Mutating a nanobody against L-threonylcarbamoyladenylate synthase

The starting design was a nanobody (VHH) of 120 residues, modelled against L-threonylcarbamoyladenylate synthase from Micrococcales. No experimental measurements were used, so all structures and binding effects here are computational predictions.

Target sequence: MSPVYDCTTESGRAEGIAAAVEVVRDGGVVVLPTDTVYGIGADAFSPEAVASVLAAKGRGREMPPPVLVPSVRTVDGLATDVPEWARDLIREFWPGPLTLVLKAQSSLMWDLGDTNGTVAVRMPKDDTALALLGEVGPMAVTSANLTGRPPATTVTDAAAQLGAAVAVYLDAGPTTSTEVSTIVDCTADEPVVLRAGAVTQEQLDAVLHPAPDAEEPEPTQALELPADPAADSTPDSSTPDSSTPGETR

Starting nanobody: EVQLAESGGGLVEPGGSLRLSCAASGRISDVNIMGWGRQAPGKQRELVATIDDDGTAYYVDSVKGRFTISRDNAKNTVYLQMNSLKPEDTAVYYCNAMKEADNEIYLLSWGQGTQVTVSS

The two are predicted to dock like this:
């Protein structure tokens, strides 16, 4: 039985993250918490490790996993031609349950599957996930379930579905939401919502079409300044209520 | 594997209407989301509308209120009703099919395209 680390305690979380770092660096597969559902993941830059994630889920290359990132700055290494309005969405909603489909940098030495030149990217709002990502870099992470089964919201369910295909399970308790991430296609001139989830259309519109007179006053929480995922001691509560309009240029 | 056949394009005056159709065939059991994209001269192809198998539709802002996407699941056909057409709607319109699985969305295919020209 693969080890399960209790990440609800400080020492268990430190041990769990250290074990997961070793596994990921060796090309292994882990289960980790996210701000949506539990994820199964591996080093995004190891084609063999990504293939192991797909195999564990019983899926093929036609379903490439999205990539989780430790910071906003990581996007510039993965994506090209990112629209300015997509950067506005990142500033407002990351870390959080917004997935952006972006044009991938063509020079990347990775193989996520049949991506058709794009990459789905998200910075999760979960301290355990971000600590792991900060140590190992981008990870290919998808829902922790067998394909066609409900996504896991507990490690117990993830382990029941995925078993020994996963080398380490990080248990941060039940996820706080069962809502899925919102997915926006950002590969062209205008955004296209592919799926509305935890970030609503109204929240997206507030960023993309801000009220004419409210643009300058509020500091938008310095997402551009801190490369860290809103790690400034200023509460990133400026982003938790997505109804606050970001503001613009 | 999933083949898409568009029809209904043509020449229309500004303010006019067209209705595009796209019939899907092949491995259609994998198709959860259908949509329309367009490619204007000198631009890259972009999605303009999508519809899932429950009938939930999404649109880009430039077509909201003018275009309506609809779907007949029994015929595996998606439609785009385009009203109040403008010269900037001139493009080749492509049907697409996508799969949603395990909270992720994957492109399956694009059709061959149908020309829409809005000009006096």

Numbering runs sequentially along each chain, with no antibody scheme applied. The binder's CDR3 loop made much of the interface. Its D102 formed salt bridges with target K57 and R59, and its E100 with target R195, while its N103 to Y106 lay against target M63, P64, P66, V180, I183 and L194. In CDR2, binder Y58 rested on target V193 and A196. The framework also took part, with binder Q44, L47, V60, D61 and S62 reaching target K103, T187, E190, V192 and H209. Each candidate was compared with the baseline, the best design up to that point.

1. Adding D102T to the binder was predicted to make binding much weaker. In CDR3, the aspartate had paired with target K57 and R59 and hydrogen bonded to target S143 and N145. Threonine is neutral and branched, and probably could not replace that network. The candidate had no reliable pose from which to read new contacts.

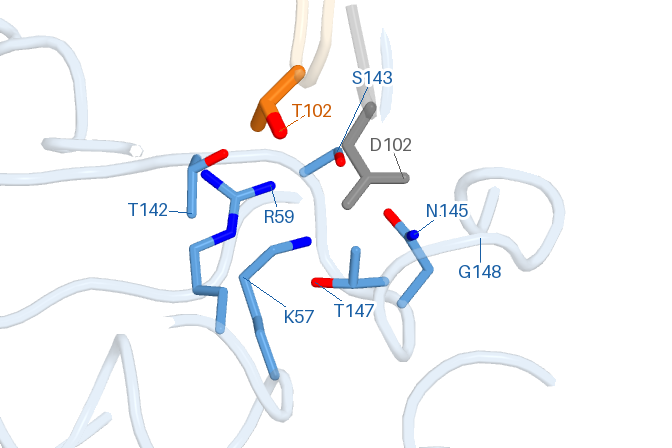
D102T with the variant laid onto the earlier pose, showing the old side chain in gray, the new one in orange and target residues, including K57, R59 and N145, in blue. Dashes in these pictures mark polar contacts in a single prediction; the description keeps to bonds found in a majority of the models.

2. The binder bearing D102Y was predicted to engage the target far less tightly than the baseline did. Tyrosine put a large neutral ring where a small carboxylate had met two positive target side chains. Both bulk and lost charge may have mattered, but the placement of the binder was too uncertain to tell.

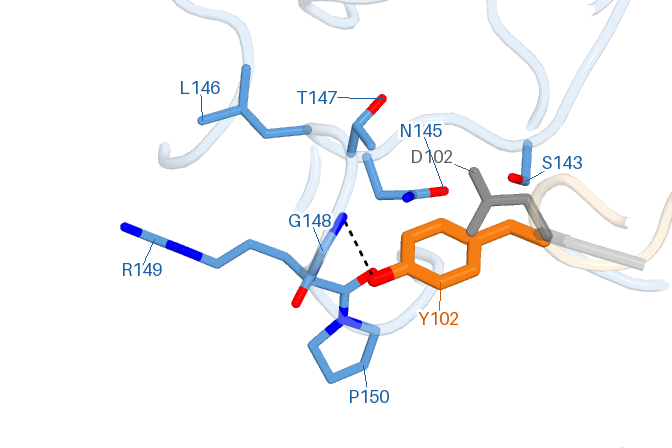
D102Y with target S143, N145 and the loop through P150.

3. For A101Y, the model expected binding to hold about level. This CDR3 alanine had only grazed target R59 and M63, whereas tyrosine lay against target T147 and G148. Binder T50 gained a hydrogen bond to the target V193 backbone, but binder Y58 lost its bond to target A196. Gains and losses apparently cancelled, and alanine stayed.

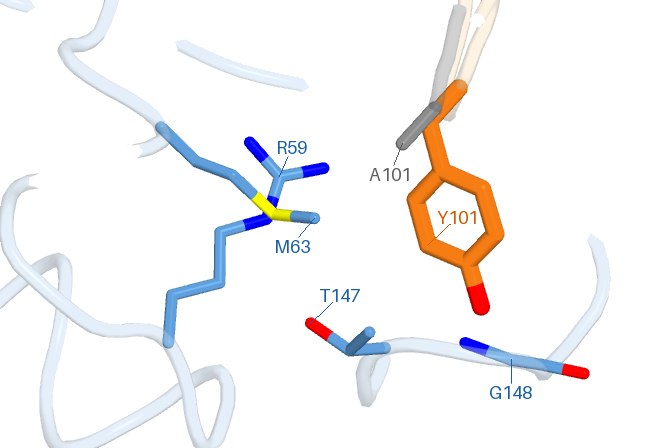
A101Y with target R59, M63, T147 and G148.

4. Adding Y58L was predicted to weaken binding greatly. The CDR2 tyrosine had covered target V193 and A196 and hydrogen bonded to the A196 backbone. Leucine, which has no polar group, made only glancing contact with target V193 and Q201, and binder Q44 lost its bond to target T187. A hydrophobic side chain alone seemed insufficient here.

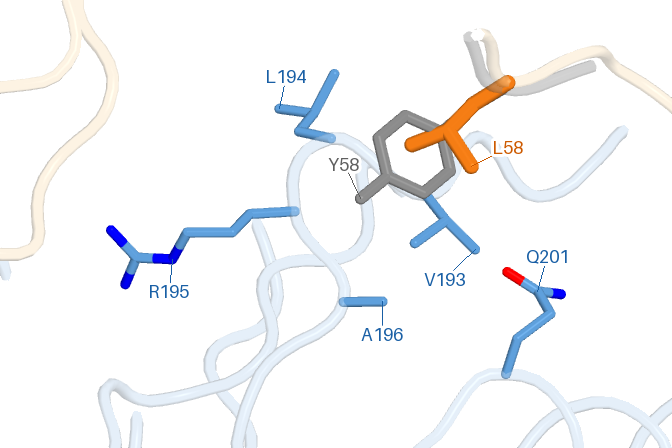
Y58L with target V193, A196 and Q201.

5. The binder bearing E104S was expected to engage the target less tightly than the baseline did. The CDR3 glutamate had rested on target P66 and hydrogen bonded to target T142. Serine, probably too short for either role, only brushed target P64, P66 and I183. The pose shifted, and binder Q44 and Y58 lost hydrogen bonds.

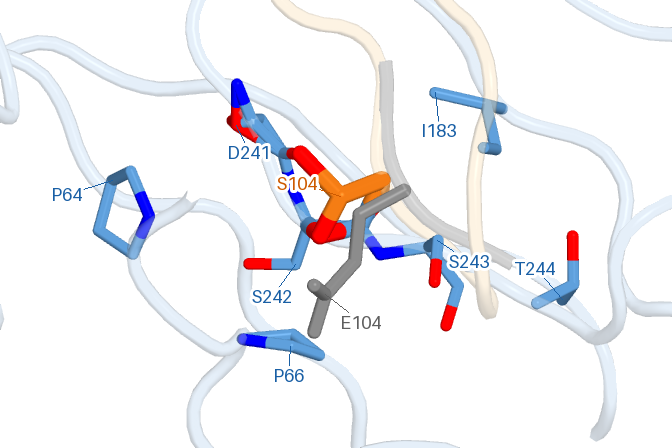
E104S with the old binder laid onto the new pose, near target P64, P66 and I183.

6. For T50M, the model expected binding to fall sharply. The CDR2 threonine had sat lightly against the target strand at V192 to L194. Methionine made firmer contact with target L194, but the pose moved and binder Q44 lost its bond to the target T187 backbone. The longer side chain may have made room for itself by displacing the binder.

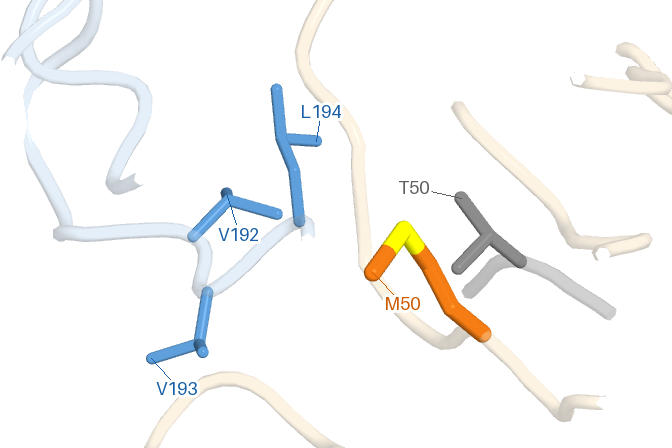
T50M with target V192, V193 and L194.

7. Adding Y106R was predicted to make binding much weaker. The CDR3 tyrosine had lain across target M63 and P64 and hydrogen bonded to target R59. Arginine kept only the M63 contact, and the binder adopted a different pose. Losing the ring and placing a positive charge near target R59 were both plausible causes.

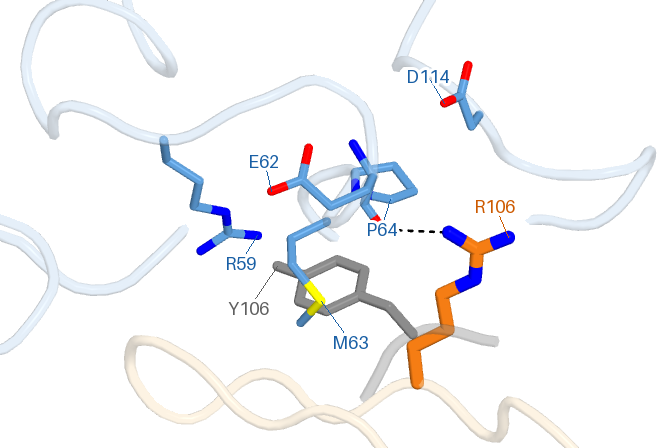
Y106R with target R59, M63 and P64.

8. The binder bearing Y58N was predicted to engage the target more tightly than the baseline did. Asparagine gave up the tyrosine's contacts with target A196, but stayed against target V193 and hydrogen bonded to its backbone. A short amide suits an exposed strand backbone, and the contrast with the similarly sized leucine suggested that polarity mattered. This candidate became the baseline.

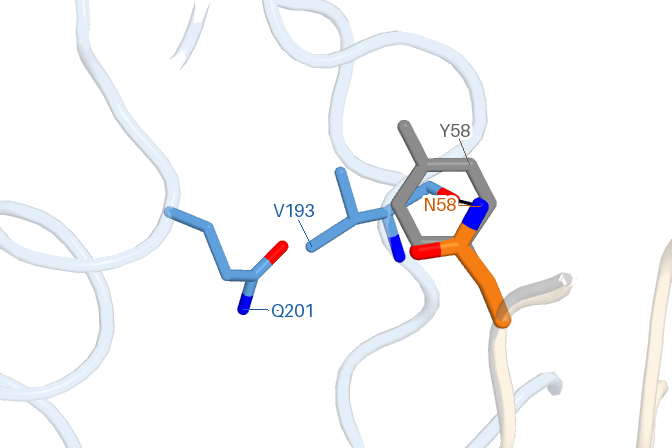
Y58N with the old binder laid onto the new pose, near target V193 and Q201.

9. For I33L, the model expected a large fall in binding. In CDR1, isoleucine and leucine alike made only marginal contact with target L194, yet the pose shifted. The contacts did not explain a loss of this size.

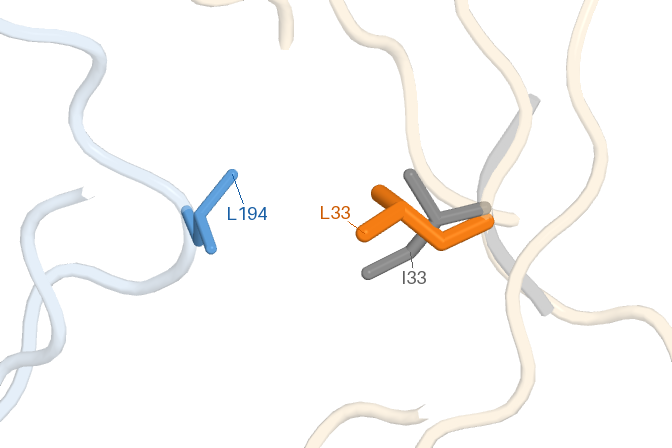
I33L with target L194.

10. Adding A101V was predicted to make binding tighter. Where alanine had just reached target M63, valine settled against it, a natural pairing of nonpolar side chains. The pose shifted, binder Y106 gained a hydrogen bond to the target P64 backbone, and binder D61 lost its packing against target H209. The extra bulk probably seated CDR3 better, and the baseline now carried Y58N+A101V.

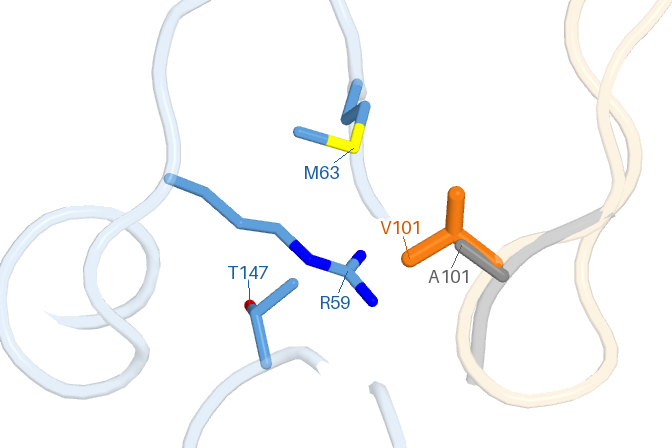
A101V with target R59, M63 and T147.

11. The binder bearing N103H was expected to engage the target less tightly than the baseline did. Like the CDR3 asparagine, histidine leaned on target V180 and bonded through its backbone to target R195. However, binder Y106 lost its new bond to target P64, so the ring may have disturbed the loop slightly.

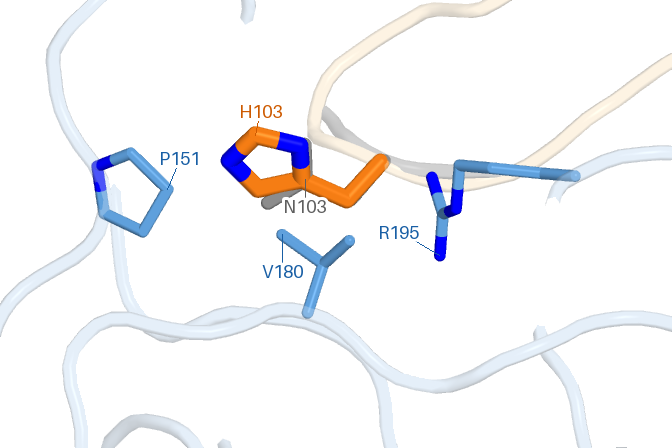
N103H with target P151, V180 and R195.

12. For N103G, the model expected binding to fall. The backbone bond to target R195 survived, but with no side chain the contact with target V180 disappeared. Glycine may also have made CDR3 more flexible.

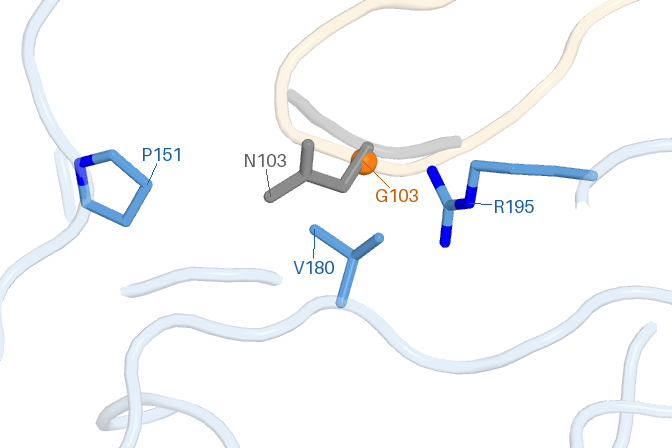
N103G with target P151, V180 and R195.

13. Adding V101Y was predicted to weaken binding greatly. Tyrosine left the valine's contact with target M63 to lie on target T147 and hydrogen bond to the target G148 backbone. Binder D102 lost the bond it made to G148 in this baseline, and binder Y106 lost its bond to target P64. Tyrosine had earlier matched alanine, but valine apparently offered more to lose.

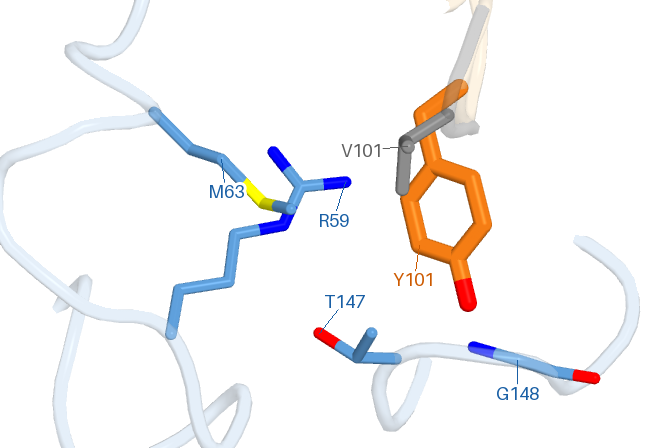
V101Y with target R59, M63, T147 and G148.

14. The binder bearing E104N was predicted to engage the target far less tightly than the baseline did. In this baseline the glutamate also formed a salt bridge with target R59. Asparagine kept the contacts with target P66 and T142 but lost that bridge, and binder I105 came away from target I183. Together with the serine result, this suggested a need for reach and negative charge.

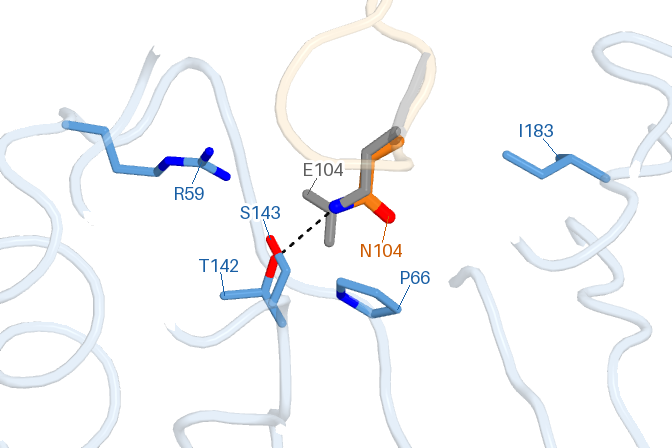
E104N with target R59, P66, T142 and I183.

15. For D102N, the model expected binding to fall steeply. The aspartate had bridged target K57 and R59 and hydrogen bonded to target N145 and G148. Asparagine has nearly the same shape without the charge, yet no dependable pose emerged. That pointed to the charge as an important part of this anchor.

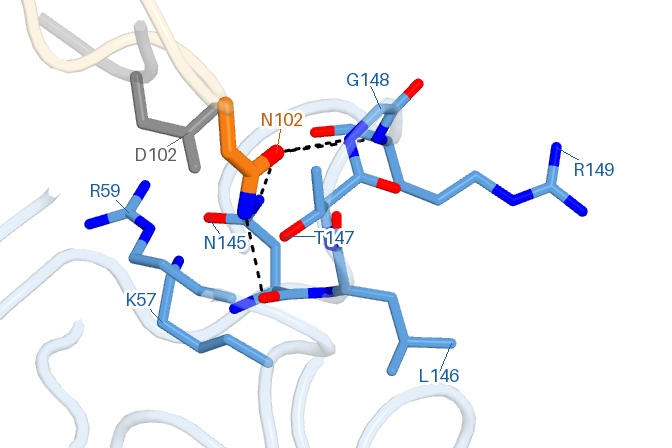
D102N with target K57, R59, N145 and G148.

16. Adding N103W was predicted to make binding weaker. Tryptophan preserved the contact with target V180 and the backbone bond to target R195, and also reached target P151. The added contact brought no net benefit, and the contacts did not reveal why.

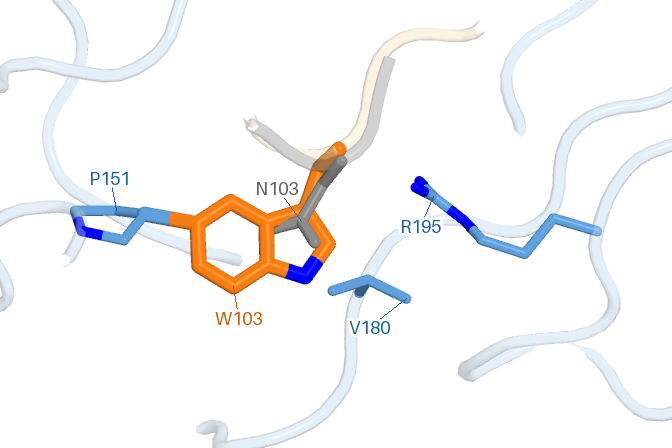
N103W with target P151, V180 and R195.

17. The binder bearing D102E was expected to engage the target far less tightly than the baseline did. Glutamate kept the salt bridges with target K57 and R59 and the bonds to target N145 and G148, and added contacts with target S143 and P151. Nothing in those contacts explained the drop. The extra methylene may have strained the fit, and charge alone was evidently not enough.

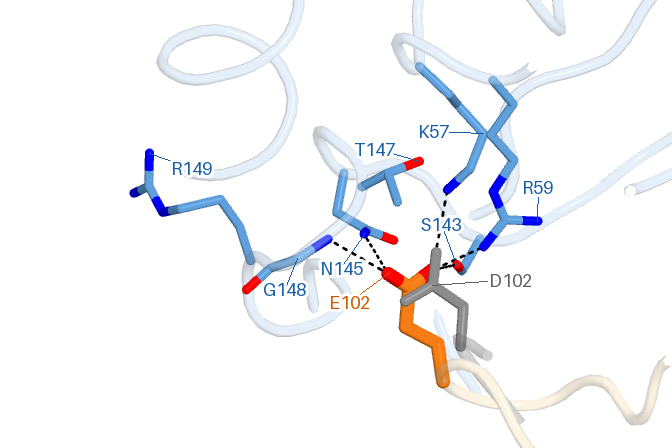
D102E with target K57, R59, S143, N145 and G148.

The best design overall was Y58N+A101V. It was predicted to bind far better than the starting nanobody, and its interface was modelled with confidence.

Final nanobody: EVQLAESGGGLVEPGGSLRLSCAASGRISDVNIMGWGRQAPGKQRELVATIDDDGTANYVDSVKGRFTISRDNAKNTVYLQMNSLKPEDTAVYYCNAMKEVDNEIYLLSWGQGTQVTVSS

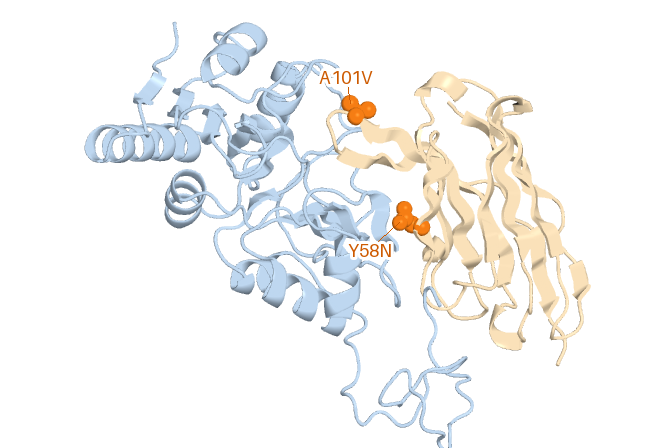
The whole final complex, with the target in pale blue, the binder in pale orange and the side chains changed by Y58N+A101V as orange spheres.

For this target, the predictions favored an acidic CDR3 facing target K57 and R59. Binder position 102 needed aspartate, since even asparagine and glutamate fared far worse, and position 104 did best with glutamate reaching target R59 and T142. Beside target M63 and P64, the preference was for a compact hydrophobic valine at binder 101 and tyrosine over arginine at binder 106. Asparagine was favored at binder 103, against target V180, and at binder 58, where it bonded to the target V193 backbone. Binder E100 on target R195, binder I105 on target I183 and L194, and the framework contacts also formed part of the interface, but were never varied.

The predictions argued against neutralizing or lengthening binder D102, shortening E104, or putting a ring or glycine at 103. They also disfavored leucine at binder 33 or 58 and methionine at 50. Larger side chains that added contacts often lowered predicted binding, so close fit appeared to count for more than extra surface.